The target is a bacterial MEDS domain-containing protein.

Target sequence: MHIQTSDQPSLDLGFGEYTCNWGVHLCGLYETDKERDAIIFGFLAQGAKVGDLQLYCPAERSREDFESKMSAACPHCGPKLKDQEVFRISSARDLYYPDGTFSPWAMEDGLNAFYEQSRDQGGPNIRATAEMVWALETIPGVEHLMAYESRLNYFIKGKPWVSICLYNVAKFDGKTIMKVLQTHPYIISQGVISANPFFVDPDIWLSKNAPEFMNRDE

Starting minibinder sequence: MEEKREAYERILEILLKQAKRIDPNDYEFKREIRDLINEYKEDMEAVGSEKVRELVDEIFRLLE

Structure prediction before any mutation:
Amino acid sequence: MHIQTSDQPSLDLGFGEYTCNWGVHLCGLYETDKERDAIIFGFLAQGAKVGDLQLYCPAERSREDFESKMSAACPHCGPKLKDQEVFRISSARDLYYPDGTFSPWAMEDGLNAFYEQSRDQGGPNIRATAEMVWALETIPGVEHLMAYESRLNYFIKGKPWVSICLYNVAKFDGKTIMKVLQTHPYIISQGVISANPFFVDPDIWLSKNAPEFMNRDE
Amino acid sequence: MEEKREAYERILEILLKQAKRIDPNDYEFKREIRDLINEYKEDMEAVGSEKVRELVDEIFRLLE
Repeated sequence: MHIQTSDQPSLDLGFGEYTCNWGVHLCGLYETDKERDAIIFGFLAQGAKVGDLQLYCPAERSREDFESKMSAACPHCGPKLKDQEVFRISSARDLYYPDGTFSPWAMEDGLNAFYEQSRDQGGPNIRATAEMVWALETIPGVEHLMAYESRLNYFIKGKPWVSICLYNVAKFDGKTIMKVLQTHPYIISQGVISANPFFVDPDIWLSKNAPEFMNRDE
Repeated sequence: MEEKREAYERILEILLKQAKRIDPNDYEFKREIRDLINEYKEDMEAVGSEKVRELVDEIFRLLE
């Protein structure tokens, strides 16, 4: 049995008056821009307020649109959200497939490098959120996205890190939504966070659905 | 229990919307949804929600 301990305090998610423990992997299931933005703006504004290191990957909006609307939503957040030392906004290409191919292993390497760099900088807590509609494009390796989502539970456990992966349920097909449900232990839907009864332990999910990603053979 | 019931209700509403978008001839996708729901059938029945039951019934009607 592998037990990973964390002495991290609970965190305020910044929307809906919710708190949770660090080391949590959530999916946000949304249909509208308003629903999506209520999660994003609350989450990032709270992170800016408390000084968390933040990573945001937009896919349905430009950086300029985000900055404009976020300024209106949190007038006092601007300096922190423009400071690249504490807030990173990244395109899906640069974050998920910088070489033109998506790989769960390459993605984990990138996240781990980011995490290790943050520890060298005093070990801030980390908030990450991404709009996942980029995965609807034809990108080599994107068929492995759910294996990555399952493996993210291993990566994040015991770390001062929270991730919200945002899935537009009006755009993704039901096969993908079912796998999203199986790979995220918590859901956000219609403004409510709950433990997800459909979540499947990565040991089980990967052995059944993507055994090539249980162990790195490279 | 109350939070699990509400989670099932919200998630099944999402799955119902997905079922309404399904190609009626995509029999493999229909099977996948049916298998997922049946896997959790006992847990869903245990929460005792008429709405959960109604949502499952409606989804199955769309899947034939």

All structures and binding effects described here are computed predictions, and none has been measured.

The first candidate is A7L, which by the model's reckoning is a far weaker binder than the starting design. On the binder's first helix, A7 rests against target P197. Leucine keeps that contact and also reaches target I187 and S194, but nearby binder R10 leaves target V192 and S194 for E31, S189 and Q190. Binder R21 also loses its hydrogen bond to the backbone of target V169. The larger side chain probably crowds this spot and displaces its neighbour.

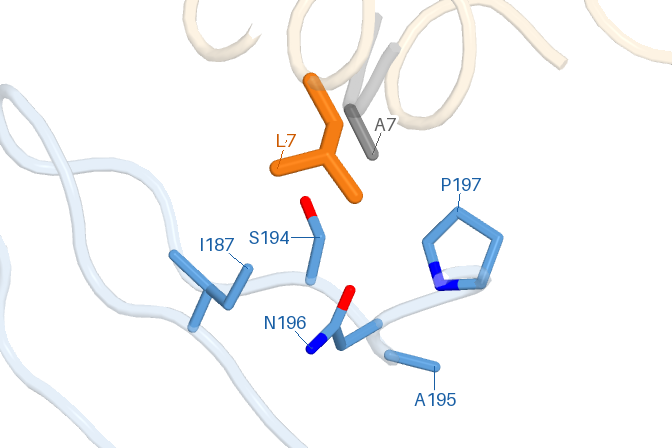
A7L beside target I187, S194 and P197, with the old side chain gray, the new one orange and target residues blue. The close-ups each come from a single predicted structure, whose polar contacts are dashed; the description keeps to bonds found in a majority of the models.

Under R21E, the interface is predicted to become weaker. Binder R21, at the end of the first helix, donates hydrogen bonds to the backbone of target V169 and A170. Glutamate is shorter, cannot donate to carbonyl oxygens, and finds no lasting contact, which likely explains the drop. Farther away, binder Y40 loses its hydrogen bond to the backbone of target F198.

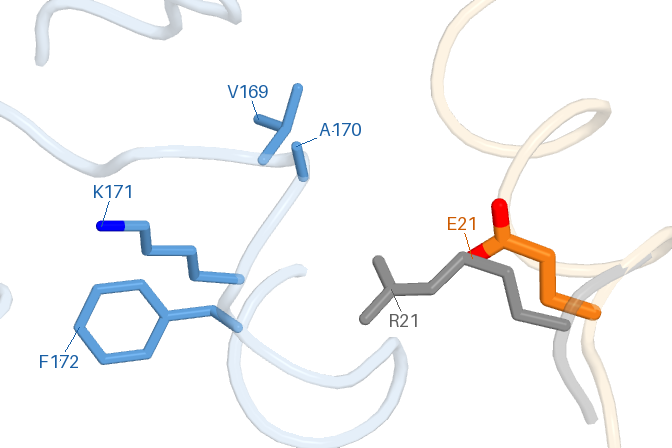
R21E with target V169, A170, K171 and F172.

Q18W, applied to the starting design, yields a much looser binder in the model. Q18 on the binder's first helix lies against target G174 and hydrogen bonds to the backbone of V169 and G174. Tryptophan trades those bonds for packing against target V169, F172, G174 and I177. My reading is that the bulky indole fits poorly against this stretch of backbone and offers no hydrogen bond in compensation.

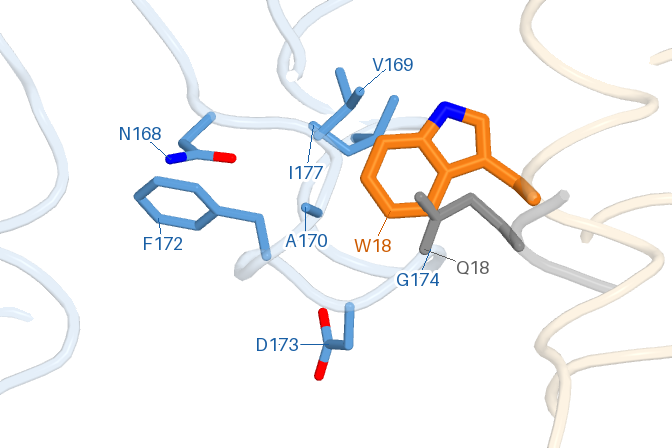
Q18W with target V169, F172, G174 and I177.

For R10Y with L36F, predicted affinity is lower than for the starting design. Tyrosine at binder position 10 still touches target V192 but lacks arginine's hydrogen bond to S194. On the second helix, phenylalanine keeps leucine's contacts with target M178 and F198 and adds L181 and Q182. Either the missing bond or crowding by the rings could be responsible, and this pair cannot separate them.

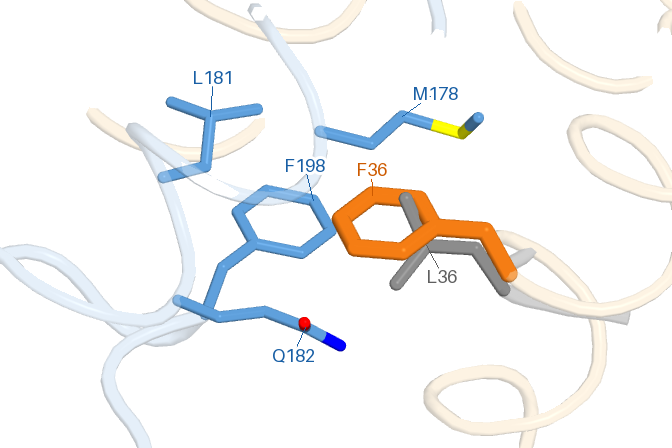
L36F with target M178, L181, Q182 and F198.

The candidate combining K17E and Y40F is, by the model's reckoning, a weaker binder than the start. Binder K17 forms a salt bridge with target E31, whereas glutamate brings a like charge and loses contact. At binder position 40, phenylalanine still packs against target F198 but has no hydroxyl to bond to its backbone. Each edit removes a polar interaction, so either could contribute.

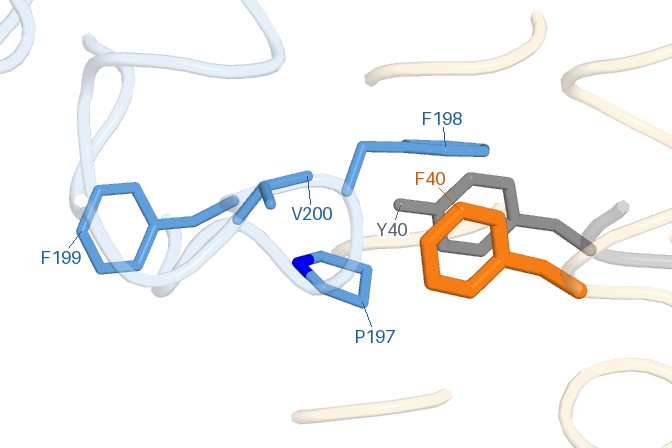
Y40F with target P197, F198, F199 and V200.

Under K17Y, the modelled interface becomes neither stronger nor weaker, and the starting design stays. The salt bridge to target E31 goes, but the tyrosine lies against E31, V169 and A170. That broader packing plausibly makes up for the lost charge pair.

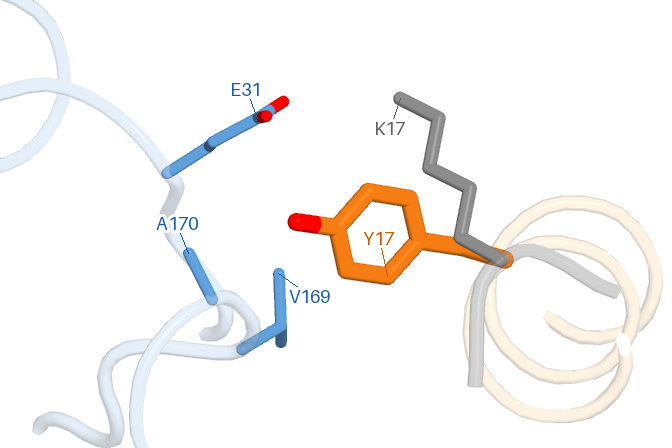
K17Y with target E31, V169 and A170.

R10H yields what is predicted to be a looser binder. Histidine preserves the contact with target V192 and the hydrogen bond to S194, and adds packing and a backbone hydrogen bond at S189. Those local contacts do not explain the decline. Binder Q18 does lose its bond to target G174, and histidine is shorter than arginine and usually neutral, but the cause remains unclear.

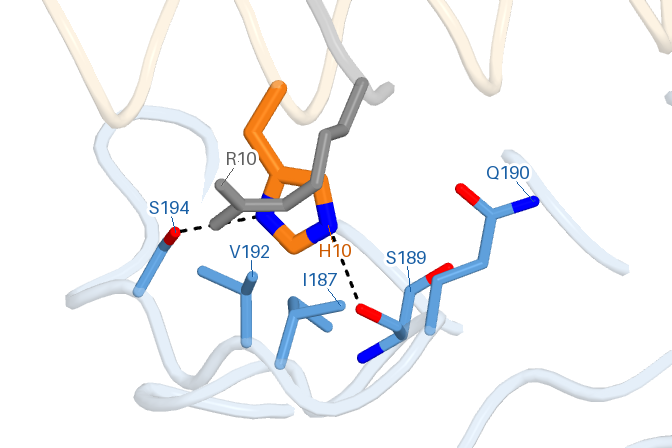
R10H with target S189, V192 and S194.

With Y8R, computed affinity is far lower than that of the starting design. Y8, early in the binder's first helix, covers target P197 and F198, and an aromatic ring is a natural partner for both proline and phenylalanine. Arginine holds on to P197 only. Elsewhere, binder A7 comes away from target P197 and binder L36 from target M178. Although binder L15 and M44 now reach target F198, they apparently cannot replace the ring.

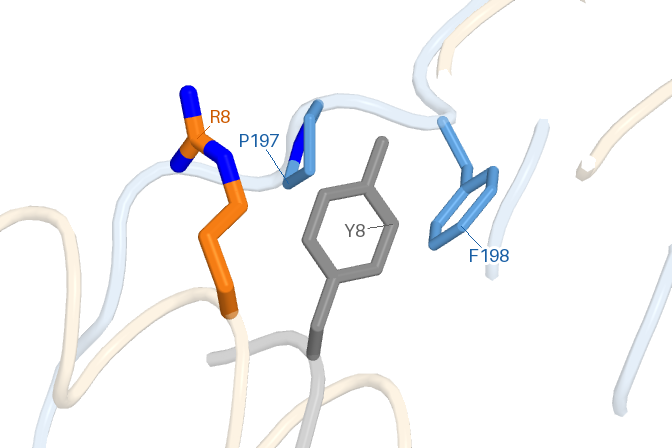
Y8R with target P197 and F198.

I11F together with E13T makes a weaker binder by the model's reckoning. Binder I11 sits among the nonpolar side chains of target L181, P197 and F198. Phenylalanine gives up L181 and spreads over target I187 and the stretch from S194 to F198. Binder position 13 has no regular contact as either glutamate or threonine. The ring may be too large for the site, though threonine is also a poorer helix former and could share the blame.

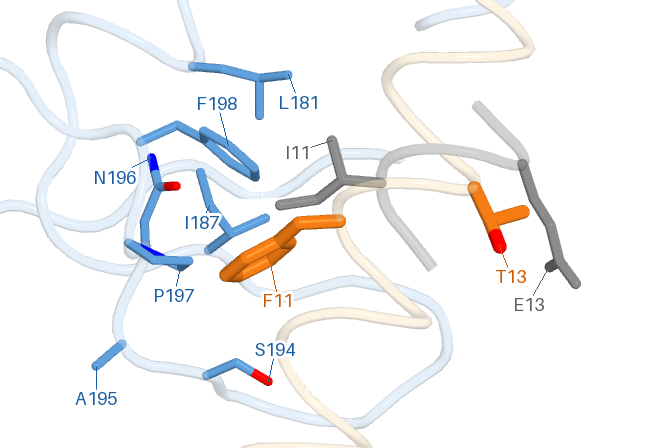
I11F and E13T with target L181, I187 and S194 through F198.

Under I33P and Y40Q, both on the binder's second helix, the interface is expected to weaken. Proline still touches target M178, as isoleucine does, and glutamine still touches target F198 but without tyrosine's backbone hydrogen bond. On the first helix, binder Q18 loses its hydrogen bonds to the target. Proline tends to distort helices, which could account for such a distant change, but neither edit is tested alone.

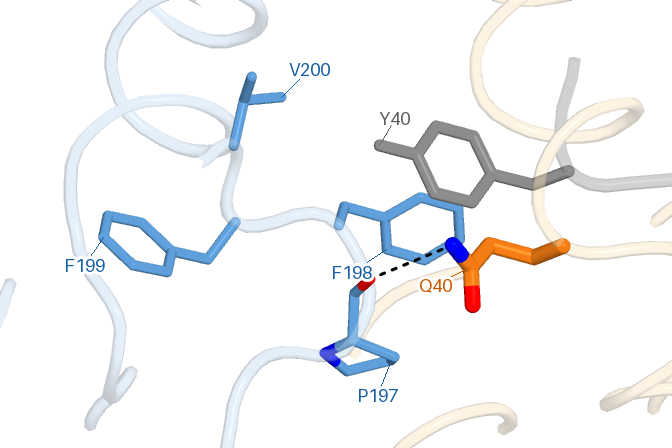
Y40Q with target P197, F198, F199 and V200.

I33L, applied to the starting design, yields a tighter predicted binder and becomes the best design so far. Both side chains pack against target M178, and the only other contact change is that binder R10 loses its hydrogen bond to target S194, so the contacts do not explain the gain. Leucine is more comfortable in a helix than the beta-branched isoleucine, and it may also meet the methionine at a better angle.

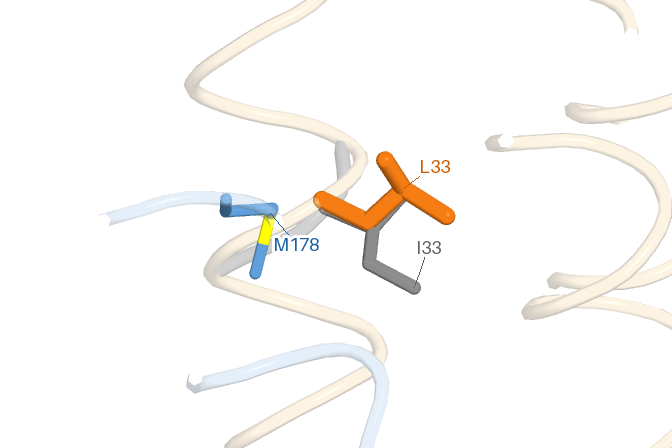
I33L with target M178.

For Q18Y, made with L33 in place, predicted affinity is similar to that of the best design so far, and the edit is not kept. Tyrosine retains a hydrogen bond to the backbone of target V169, exchanges the one at G174 for F172, and packs along V169, F172, D173, G174 and I177. Binder I11 loses touch with target P197. Unlike tryptophan, this ring still bonds to the backbone, which may be why its bulk is tolerated.

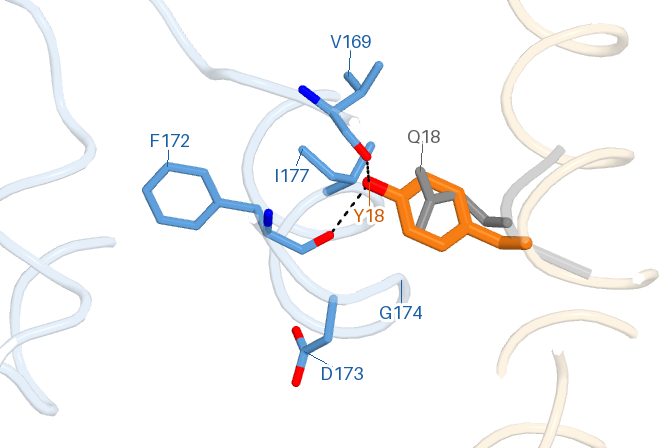
Q18Y with target V169, F172, D173, G174 and I177.

The candidate with I22A and Y40K is, by the model's reckoning, a stronger binder than the best design so far, so both edits are carried forward alongside I33L. Binder position 22 lies in a loop and has no persistent target contact before or after. Lysine at position 40 still packs against target F198, while the backbone hydrogen bond moves from F198 to P197. Binder R10 regains its bond to target S194, and binder E32 and L36 pick up target M178 and Q182, respectively. Lysine's flexible chain and donor tip seem suited to this site, but the loop edit could also help the helices settle.

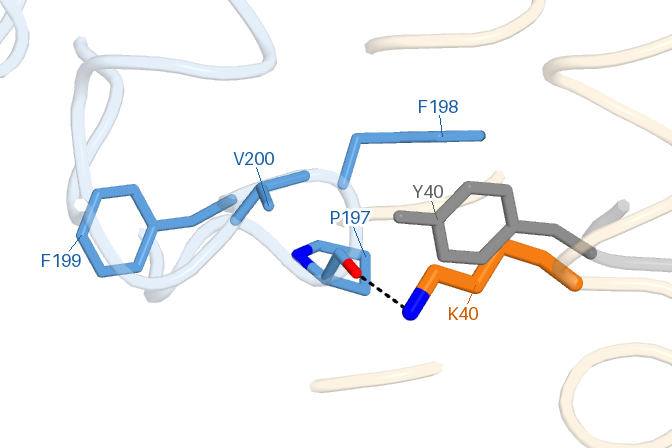
Y40K with target P197, F198, F199 and V200.

Under R21W and K40Y, the predicted interface is about as strong as before, and neither edit is kept. In the best design so far, binder R21 forms a salt bridge with target E31, bonds to the V169 backbone and touches A170. Tryptophan simply packs against those same residues. The restored tyrosine touches target F198 without a backbone hydrogen bond, and a salt bridge between binder D26 and target K175 is lost. The edits may offset each other, but the tie is a reason not to credit K40 alone for the previous gain.

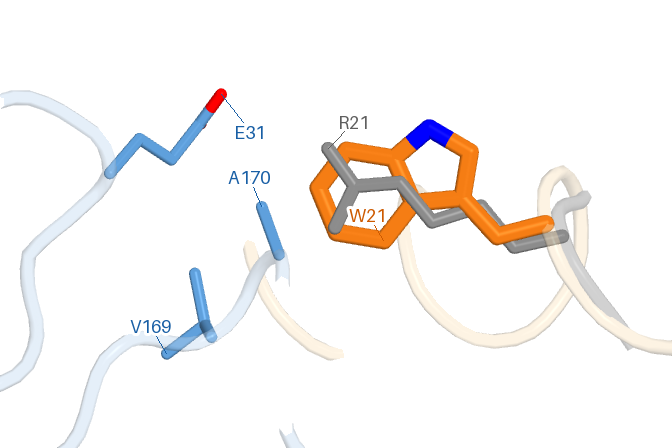
R21W with target E31, V169 and A170.

R53A yields a binder that the model rates as equivalent to the best design so far, so R53 stays. This position is on the binder's third helix, and neither arginine nor alanine engages the target, which fits the lack of effect.

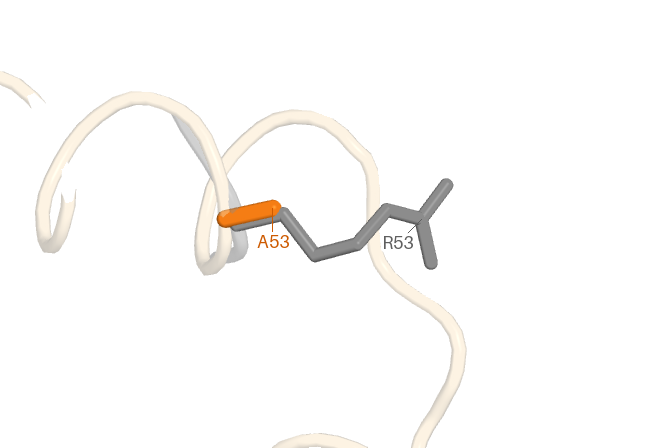
R53A, with no target residue near enough to be drawn.

With Q18A, computed affinity is similar to that of the best design so far, which keeps its glutamine. Alanine only grazes target G174 and I177, and the hydrogen bonds to the V169 and G174 backbone disappear. Binder R21 gains a bond to the backbone of target F172 while giving up its salt bridge to E31. Glutamine's bonds therefore look dispensable in this design, which suggests that tryptophan's earlier problem is mostly one of fit.

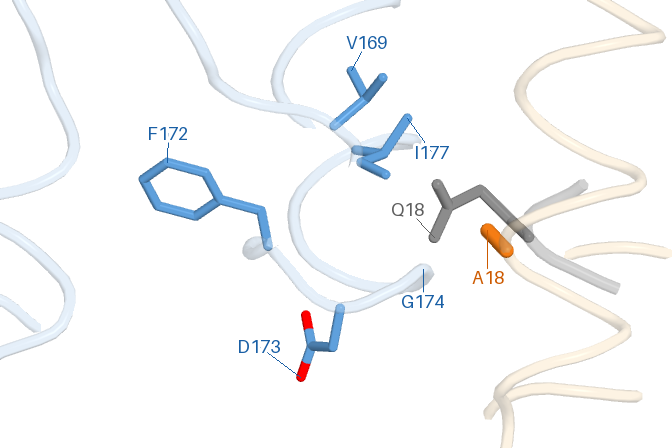
Q18A with target V169, F172, G174 and I177.

By the model's reckoning, the I14L candidate is as good a binder as the best design so far, and it is not adopted. From the middle of the binder's first helix, either isomer packs against target L29 and V169. This nonpolar patch seems indifferent to where the side chain branches.

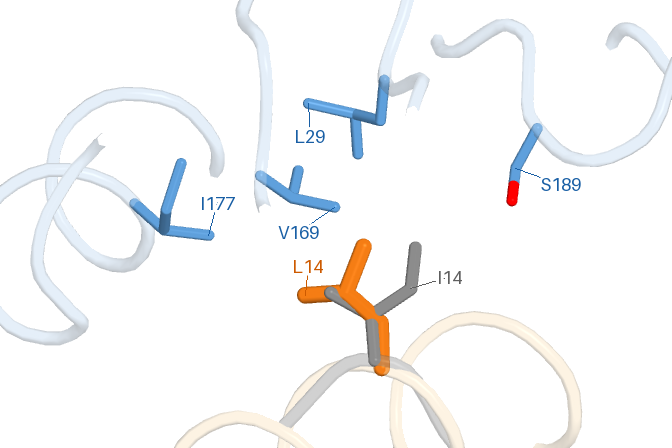
I14L with target L29, V169, I177 and S189.

The best design overall carries I22A, I33L and Y40K. It is predicted to bind far better than the start, and its interface is modelled with confidence.

Final sequence: MEEKREAYERILEILLKQAKRADPNDYEFKRELRDLINEKKEDMEAVGSEKVRELVDEIFRLLE

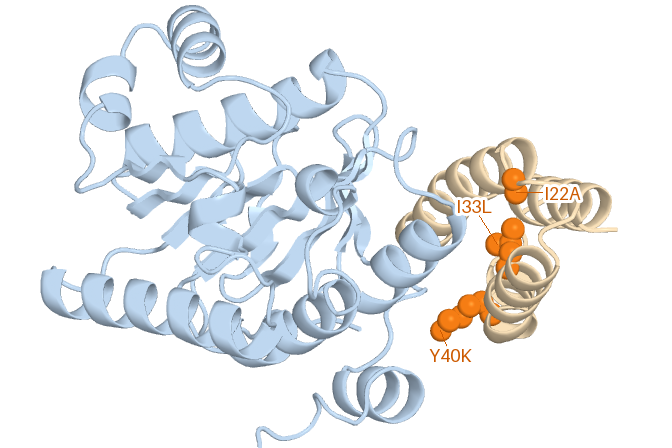
The final complex, with the target pale blue, the binder pale orange and the side chains changed by I22A, I33L and Y40K as orange spheres.

For this target, the predictions favor a closely fitted nonpolar face built from the binder's first two helices. Around target L181, P197 and F198, that means a small residue at binder position 7, an aromatic ring at 8, and aliphatic side chains at 11 and 15. Either isoleucine or leucine at 14 covers target L29 and V169. Target M178 is met by binder F29, E32, L33 and L36, and leucine at 33 is the only edit predicted to help when made alone.

Around that face, the predictions favor long hydrogen bond donors: binder R10 toward target S194, binder K17 and R21 toward target E31 and the V169 backbone, and binder K40 toward the target P197 backbone, the last supported only in combination with alanine at 22. There is some freedom here, since tyrosine serves at binder position 17, and glutamine, tyrosine or alanine at 18.

The predictions argue against leucine at binder position 7, arginine at 8, histidine at 10, tryptophan at 18 and glutamate at 21. With less certainty, because the edits come in pairs, they also disfavor glutamate at 17, tyrosine at 10, phenylalanine at 11 or 36, proline at 33, and phenylalanine or glutamine at 40. Several of these candidates touch more of the target and still have lower predicted affinity, so added contact alone is a poor reason to enlarge a side chain.